# A minibinder at the helix and strand edge of RimM

A phenylalanine on a short helix marked this site on ribosome maturation factor RimM from Thermodesulfobacteriota. An aspartate and an arginine followed it closely, and a β-strand ran alongside. All structures and binding outcomes described here were computed from modeled complexes, not measured.

Target sequence: MDKITLVHIGKVLRPHGLKGELCIDIYADSPFLLDRVARIYLQQPGHKPKPFAVTAWQPHGRRIILRLDRFNGMRDEAARWTGADILMRARDLPPLEEGEYFCHQLVGCEVFLGSGDLLGRLDGVQSCSGREVWSIVTDGGREVLFPAENEFVRSVDVQANRIVIDPPPGLLDIYL

Starting minibinder, 63 residues: GEVVVYYKEDLIRVMNRVRRELERAGYSIERVERDGEVRKMHAYRRRDGRREDLVIIFIPLEQ

Modelled complex:
């Protein structure tokens, strides 16, 4: 019997509102991934993933407000999922062209500057006004919001968990 | 108002294209809902102090 292969595509941050909605991060180039999949899975540490159907979503700044089936408008039910990983079946991912990668593959990669200096680790990927923004957390715990335009990304090696970037001039001064 | 979009291509690509067209016309996406195989994108804009609403209904063409 074949296992279902699941990939990590986001995180539940907190409940939203009184109707059982979730504020989430999604590590994707487009939020419409949520509309393509039949189900997503939520997984608490040490537990099996549980499937849910996406019924609606809306933009919320750099986050997404997500509505799933089976919460029945209950904030308390939604609150139990704070901190859960959001997963999807690998087979439901859109096709990739040669040289492409899914954003979720990048989470956890070490991020280096062109000089070779370690900047930090990629903690999340967000879509903001149609642009991809990477959240990079330094060893000191600071968050750098990096615009992941092709001209600023020198290399990505998912197998080595290594990314090299050339940030726009002055960007690091804003955050560091 | 309502606009129906039939599509054969990947849903993400068609929704991104519609989003870009809506943004050029001054609309913002309020939410996206799922109704079976159909997706409904609710958009709005304000012109002359009035709110205008638009629903785009994405219907897959049979393969």
């Amino acid at each position: 019997m074949d296992k279902i292969t699941l990939v990590h595509i986001g995180k539940v941050l907190r409940p939203h509102g009184l109707k059982g909605e979730l504020c989430i991060d999604i590590y994707a180039d487009s939020p419409f991934l949520l509309d393509r999949v039949a189900r997503i899975y939520l997984q608490q540490p040490g537990h099996k993933p549980k499937p849910f159907a996406v019924t609606a979503w809306q933009p919320h700044g750099r986050r997404i407000i997500l509505r799933l089936d089976r919460f029945n408008g209950m904030r308390d039910e939604a609150a139990r999922w704070t901190g859960a990983d959001i997963l999807m079946r690998a087979r439901d991912l859109p096709p990739l062209e040669e040289g492409e990668y899914f954003c979720h593959q990048l989470v956890g990669c070490e991020v280096f500057l062109g000089s070779g200096d370690l900047l930090g680790r990629l903690d999340g990927v967000q879509s903001c006004s149609g642009r991809e923004v990477w959240s990079i957390v330094t060893d000191g715990g600071r968050e750098v919001l990096f615009p992941a335009e092709n001209e600023f990304v020198r290399s990505v090696d998912v197998q080595a968990n290594r990314i090299v970037i050339d940030p726009p001039p002055g960007l690091l001064d804003i955050y560091l | 108002g309502e606009v129906v979009v039939y599509y054969k291509e990947d849903l993400i690509r068609v929704m991104n294209r519609v989003r870009r067209e809506l943004e050029r016309a001054g609309y913002s996406i309020e939410r996206v809902e799922r109704d079976g195989e159909v997706r409904k994108m609710h958009a709005y804009r304000r012109r002359d102090g009035r709110r205008e609403d638009l629903v785009i209904i994405f219907i897959p063409l049979e393969q």

At the start, the binder's helix and sheet met around the target's Phe32, while its second strand paired with the target's backbone at Thr55 and Trp57. Every replacement below was made in the binder, on the best design so far, the incumbent.

## The paired strands and the helix face

The L11F+R31D+E33K variant, set against the starting design, was predicted to be a weaker binder. The binder's Leu11 had rested on the target's Asp35, and its Arg31 and Glu33 on the target's Gln58 and Ala56. No reliable pose emerged, so the bulkier helix residue and the charge reversals on the strand could not be judged separately.

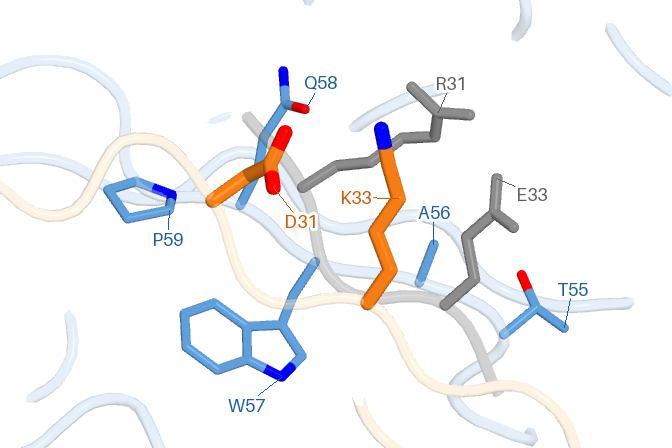
R31D and E33K beside target Ala56 and Gln58, with old side chains gray, new ones orange and target residues blue. In every panel, a dashed line is a polar contact in that particular model; only those that persist from model to model count as bonds in the text.

I12D+N16D+V32G shifted predicted binding unfavorably and left the pose uncertain. The binder's Ile12 had packed against the target's Phe32, Leu33, Arg36 and Pro94, and its Asn16 had hydrogen-bonded to the target's Ser30. Carboxylates probably suited this partly nonpolar patch poorly, and glycine may have loosened the strand where the binder's Val32 paired with the target's Trp57.

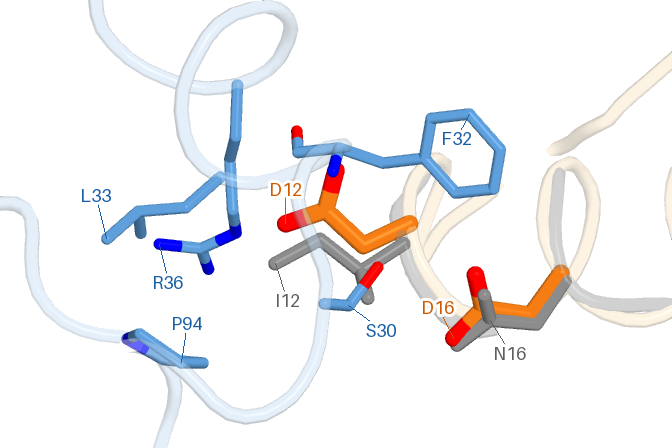
I12D and N16D laid onto the earlier pose, near target Ser30, Phe32 and Arg36.

M15L+I29L+V32A brought a predicted loss in affinity. The binder's Met15 and Ile29 had both touched the target's Phe32, and its Val32 had lain against the target's Asp35 and Trp57. The replacements were all nonpolar, yet the model could not place the binder convincingly, suggesting that shape mattered as well as hydrophobicity.

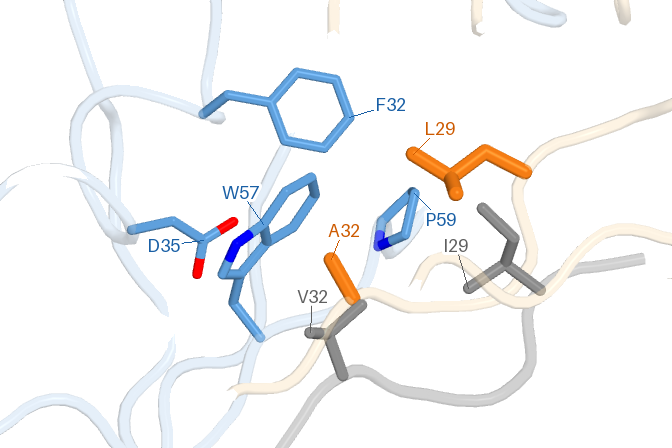
V32A and I29L near target Phe32, Asp35, Trp57 and Pro59.

With V4I, predicted binding was preserved, and the starting design stayed the incumbent. Neither valine nor isoleucine at this first-strand position kept steady contact with the target. The binder's Arg34 stopped packing on the target's Thr55, at no evident cost.

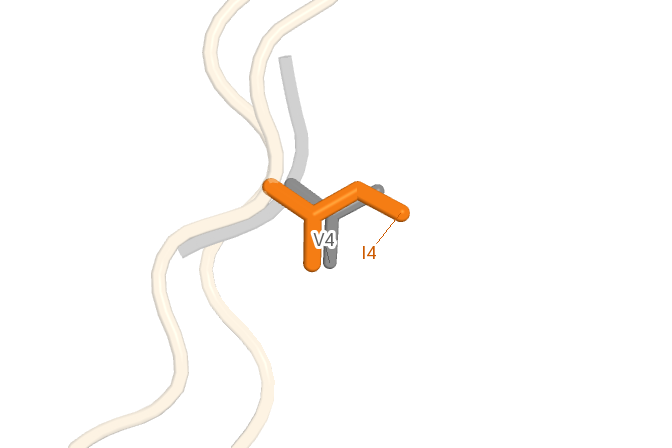
V4I, with no target residue close enough to draw.

Given I12V+R31M, the binder was expected to bind better, and this design became the incumbent. Its Val12 kept the target's Phe32, Leu33 and Arg36 but gave up Pro94. Its Met31 reached the target's Ala56 as well as Gln58, plausibly because an uncharged, flexible chain lay well along the strand. The binder's Arg34 also shifted, packing on the target's Val54 instead of Thr55. Neither replacement could be credited alone.

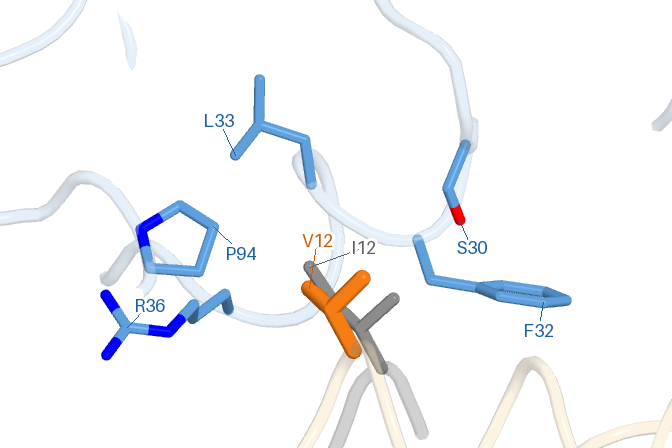
I12V beside target Phe32, Leu33, Arg36 and Pro94.

## Around the target's Phe32 and Asp35

The V12A+V32T+R34S variant was predicted to be a far weaker binder than the incumbent, with no dependable pose. The binder's Arg34 had hydrogen-bonded to the target's backbone at Leu34, Val37, Ala38 and Val54, a spread that serine is too short to span. That was a plausible cause, though both valines at the interface changed too.

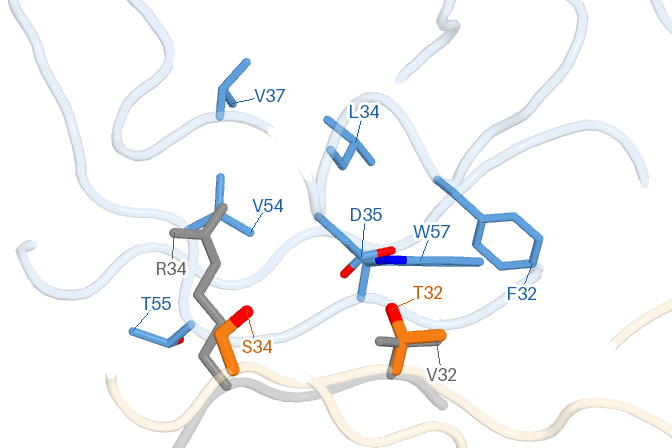
R34S and V32T laid onto the earlier pose, near target Leu34, Val37, Val54 and Trp57.

M15R, placed alone in the incumbent, shifted predicted binding sharply for the worse. The binder's Met15 had packed on the target's Phe32 and Asp35. Arginine might have paired with that aspartate, but no credible complex formed. The likely difficulty was fitting a large, charged group into the packing beside the ring.

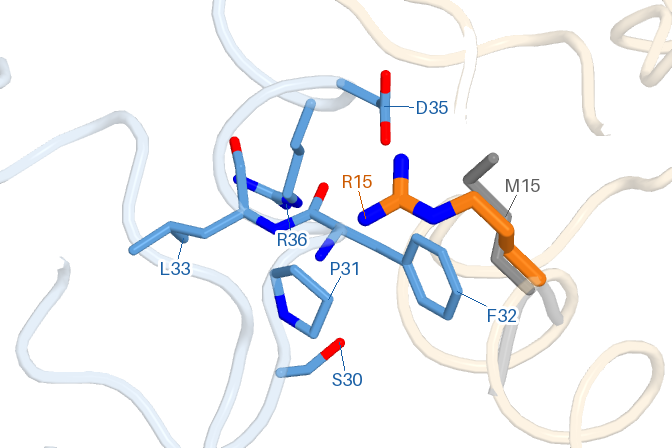
M15R laid onto the earlier pose, near target Phe32 and Asp35.

V32G+R39A gave a large loss in computed affinity and an unresolved pose. The binder's Val32 and Arg39 had both packed on the target's Asp35, with the arginine also hydrogen-bonding to its backbone. The design removed those side chains together, and glycine, a poor strand former, may also have weakened the pairing with the target's Trp57.

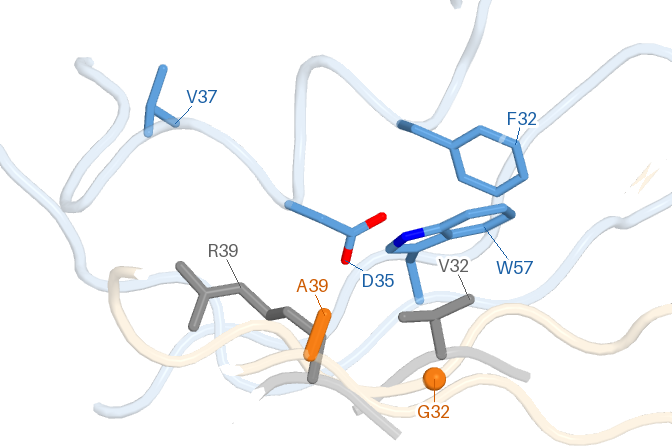
V32G and R39A laid onto the earlier pose, near target Asp35 and Trp57.

With M15Y+M41W, predicted binding was greatly diminished. Both of the binder's methionines had touched the target's Phe32, one from the helix and the other from the third strand. Rigid aromatic rings may have crowded the space that the flexible chains had lined, although there was no trustworthy pose to confirm it.

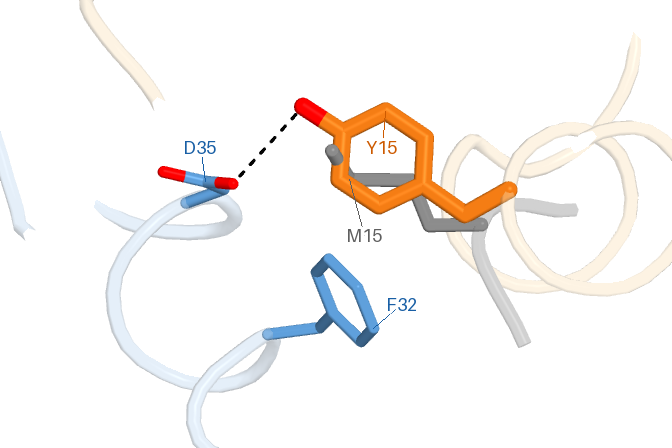
M15Y beside target Phe32 and Asp35.

Given R19H+H42F, the binder was expected to bind better, and both replacements were carried forward. Its His19 packed on the target's Phe32 as the arginine had, while position 42 made no steady contact before or after. The binder's Arg34 regained a hydrogen bond to the backbone of the target's Asp35. A compact ring may have suited the phenylalanine, or the binder's Phe42 may have steadied the fold.

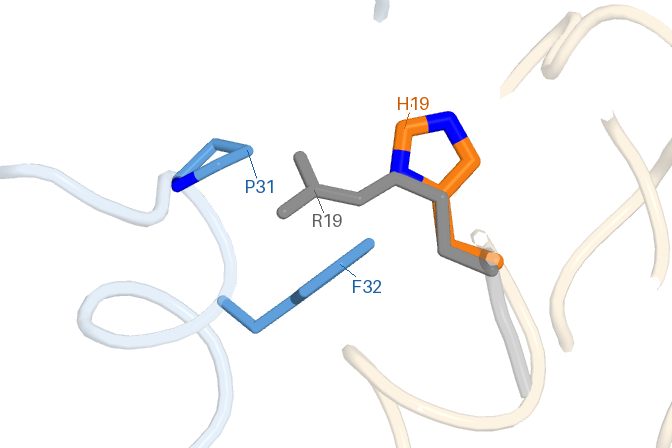
R19H beside target Pro31 and Phe32.

## The helix and the periphery

The N16E+D35E variant was predicted to be a weaker binder. The binder's Glu16 kept the asparagine's contacts with the target's Ser30 and Phe32, and its own residue 35 made no steady contact in either form. Elsewhere, the binder's Glu33 gained a salt bridge to the target's Arg67, while its Leu11 and Val32 came off the target's Asp35. This mixed exchange did not clearly explain the loss.

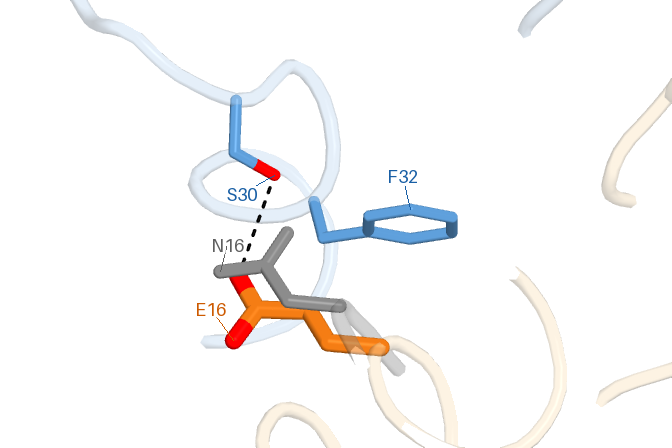
N16E beside target Ser30 and Phe32.

V12D+N16D+P60A moved predicted binding strongly in the unfavorable direction, and the pose became indeterminate. The binder's Pro60 had made no steady contact, but its Val12 and Asn16 had both lain on the target's Phe32. As in the earlier design with this aspartate pair, short, charged side chains probably made a poor cover for the ring.

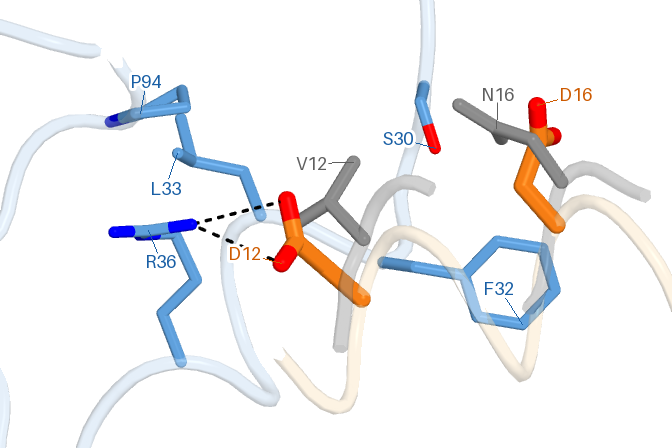
V12D and N16D near target Ser30, Phe32 and Arg36.

A25L+I56T+P60K produced a predicted gain in affinity and became the incumbent. None of these binder positions touched the target steadily, before or after, and the binder's Asp10 even lost its salt bridge to the target's Arg36. The contacts did not account for the gain; an effect on the binder's own fold was one possibility.

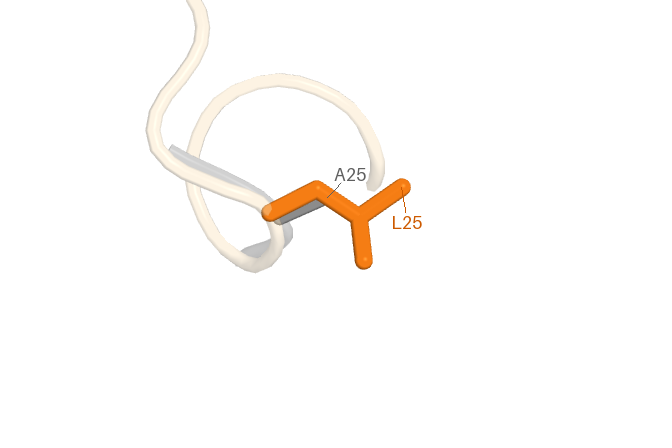
A25L, with no target residue close enough to draw.

With M41Q alone, predicted binding was severely diminished. The binder's Met41 had packed on the target's Phe32, whereas glutamine made no steady contact. The binder's Val12 and Asn16 left the ring too, and the return of its Asp10 salt bridge to the target's Arg36 did not compensate. Since glutamine is similar in length, methionine's nonpolar character was probably what held this packing together.

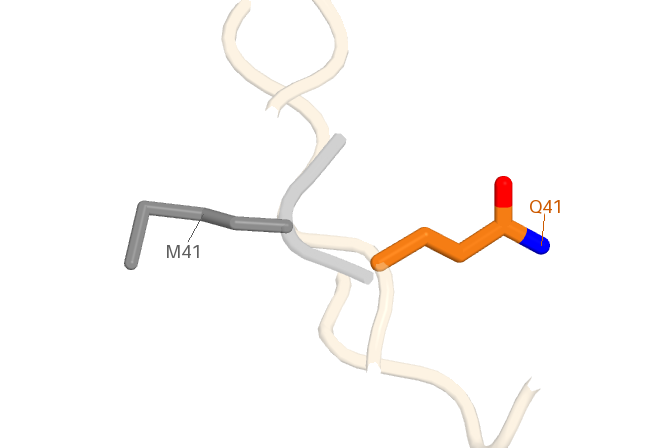
M41Q, with the old binder laid onto the new pose and no target residue close enough to draw.

Given N16E alone, the binder was expected to bind better, and the replacement was kept. Its Glu16 stayed on the target's Phe32 but lost the hydrogen bond to Ser30. Salt bridges appeared from the binder's Glu33 to the target's Arg67 and from its Arg34 to the target's Asp35, so the benefit may have been indirect. The earlier loss with N16E could have reflected the accompanying D35E or the different background.

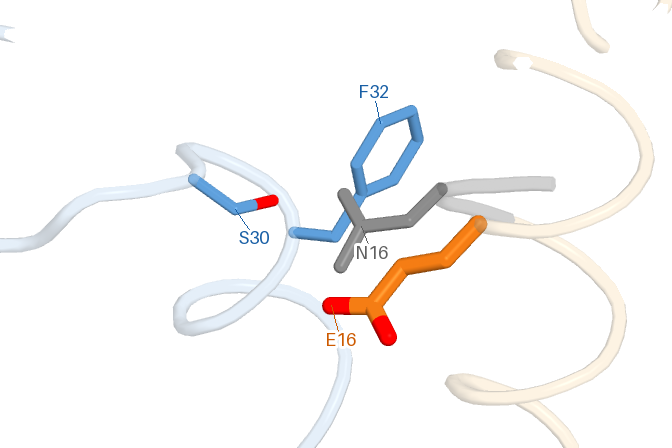
N16E near target Ser30 and Phe32.

The G1S+V4I variant was predicted to be an equivalent binder, so the incumbent stood. Both positions lay in the binder's first strand, without steady target contacts in either form, consistent with the indifference to V4I seen earlier.

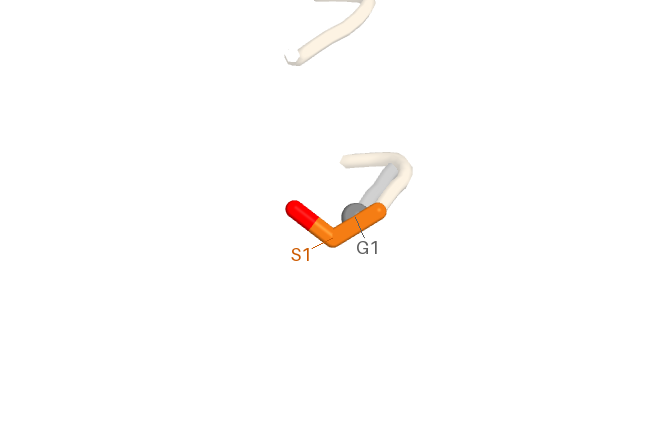
G1S, with no target residue close enough to draw.

## Where helix and sheet meet the target

E16R+H19Y+V32T shifted predicted binding steeply downward, leaving no well-defined pose. The binder's Glu16 and His19 had packed on the target's Phe32, and its Val32 on the target's Trp57. A charge reversal, a larger ring and a hydroxyl in place of a methyl could each have disturbed that fit.

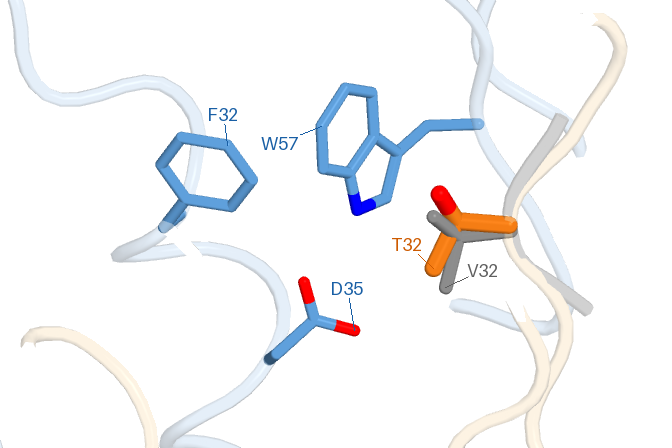
V32T near target Phe32, Asp35 and Trp57.

V12Q+M31Q caused a large drop in predicted affinity, although most contacts survived. The binder's Gln12 kept the target's Phe32 and Arg36 but lost Asp35, and its Gln31 still lay on the target's Ala56 and Gln58. The salt bridge from the binder's Glu33 to the target's Arg67 disappeared. Amides cost more to remove from water than the side chains they replaced, so similar contacts may have been worth less.

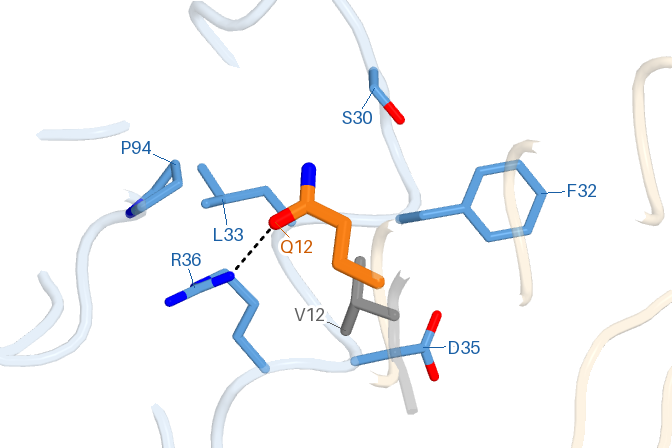
V12Q beside target Phe32, Asp35 and Arg36.

With I29M+R39K, predicted binding was much diminished. The binder's Ile29 had by then touched only the target's Pro59, and methionine added Phe32 and Trp57. The binder's Lys39 kept the arginine's salt bridge to the target's Asp35. However, the binder's Arg34 lost its own bridge to that aspartate and its hydrogen bonds to the target's backbone at Leu34 and Val37, gaining one at Val54. That disruption may have outweighed the extra packing.

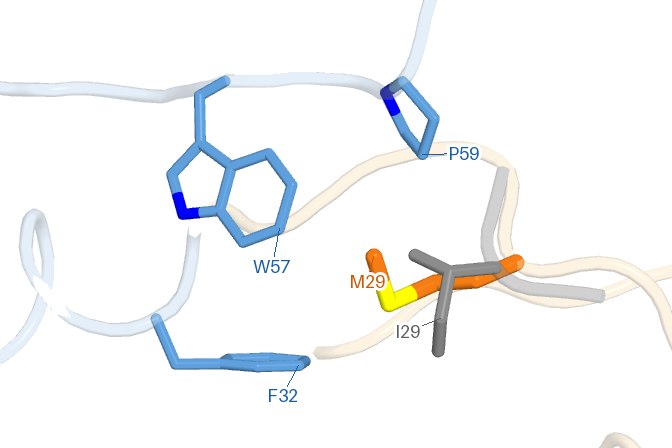
I29M beside target Phe32, Trp57 and Pro59.

## What the site asks of a binder

The best design carried I12V+N16E+R19H+A25L+R31M+H42F+I56T+P60K. It was predicted to bind far better than the starting design, with a confidently modeled interface.

Final sequence: GEVVVYYKEDLVRVMERVHRELERLGYSIEMVERDGEVRKMFAYRRRDGRREDLVTIFIKLEQ

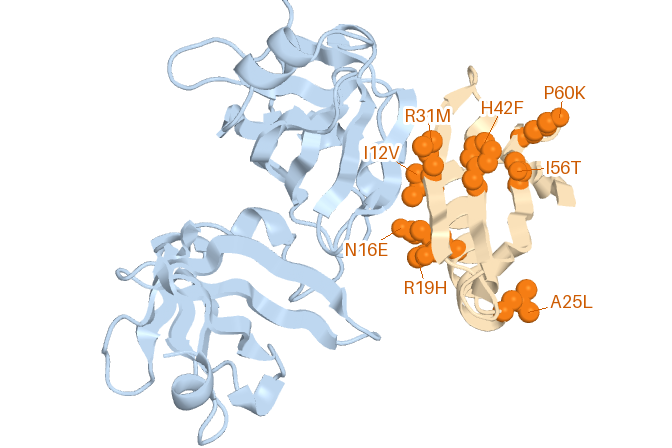
The final complex, with the target pale blue, the binder pale orange and side chains that differ from the start as orange spheres.

The predictions favored a close, largely nonpolar enclosure for the target's Phe32, built from the binder's Val12, Met15 and Met41, with Glu16 and His19 also against the ring. The clearest evidence concerned the methionines, since arginine at 15 and glutamine at 41 were each very costly alone.

Along the target's strand, the favored binder kept backbone pairing through Val32 and Arg34, with Ile29 on the target's Pro59 and Met31 over its Ala56 and Gln58. Charged residues had specific partners: the binder's Arg34 and Arg39 met the target's Asp35, and its Glu33 met the target's Arg67. The binder's Arg34 also reached the target's backbone at Leu34 and Val37, a role suited to a long hydrogen-bond donor.

On the weaker evidence of combined replacements, the predictions disfavored polar residues at binder position 12, aspartate at 16, large aromatics at 15 and 41, glycine, alanine or threonine at 32, and shorter side chains at 34 and 39. Added contacts alone were no assurance of better predicted binding.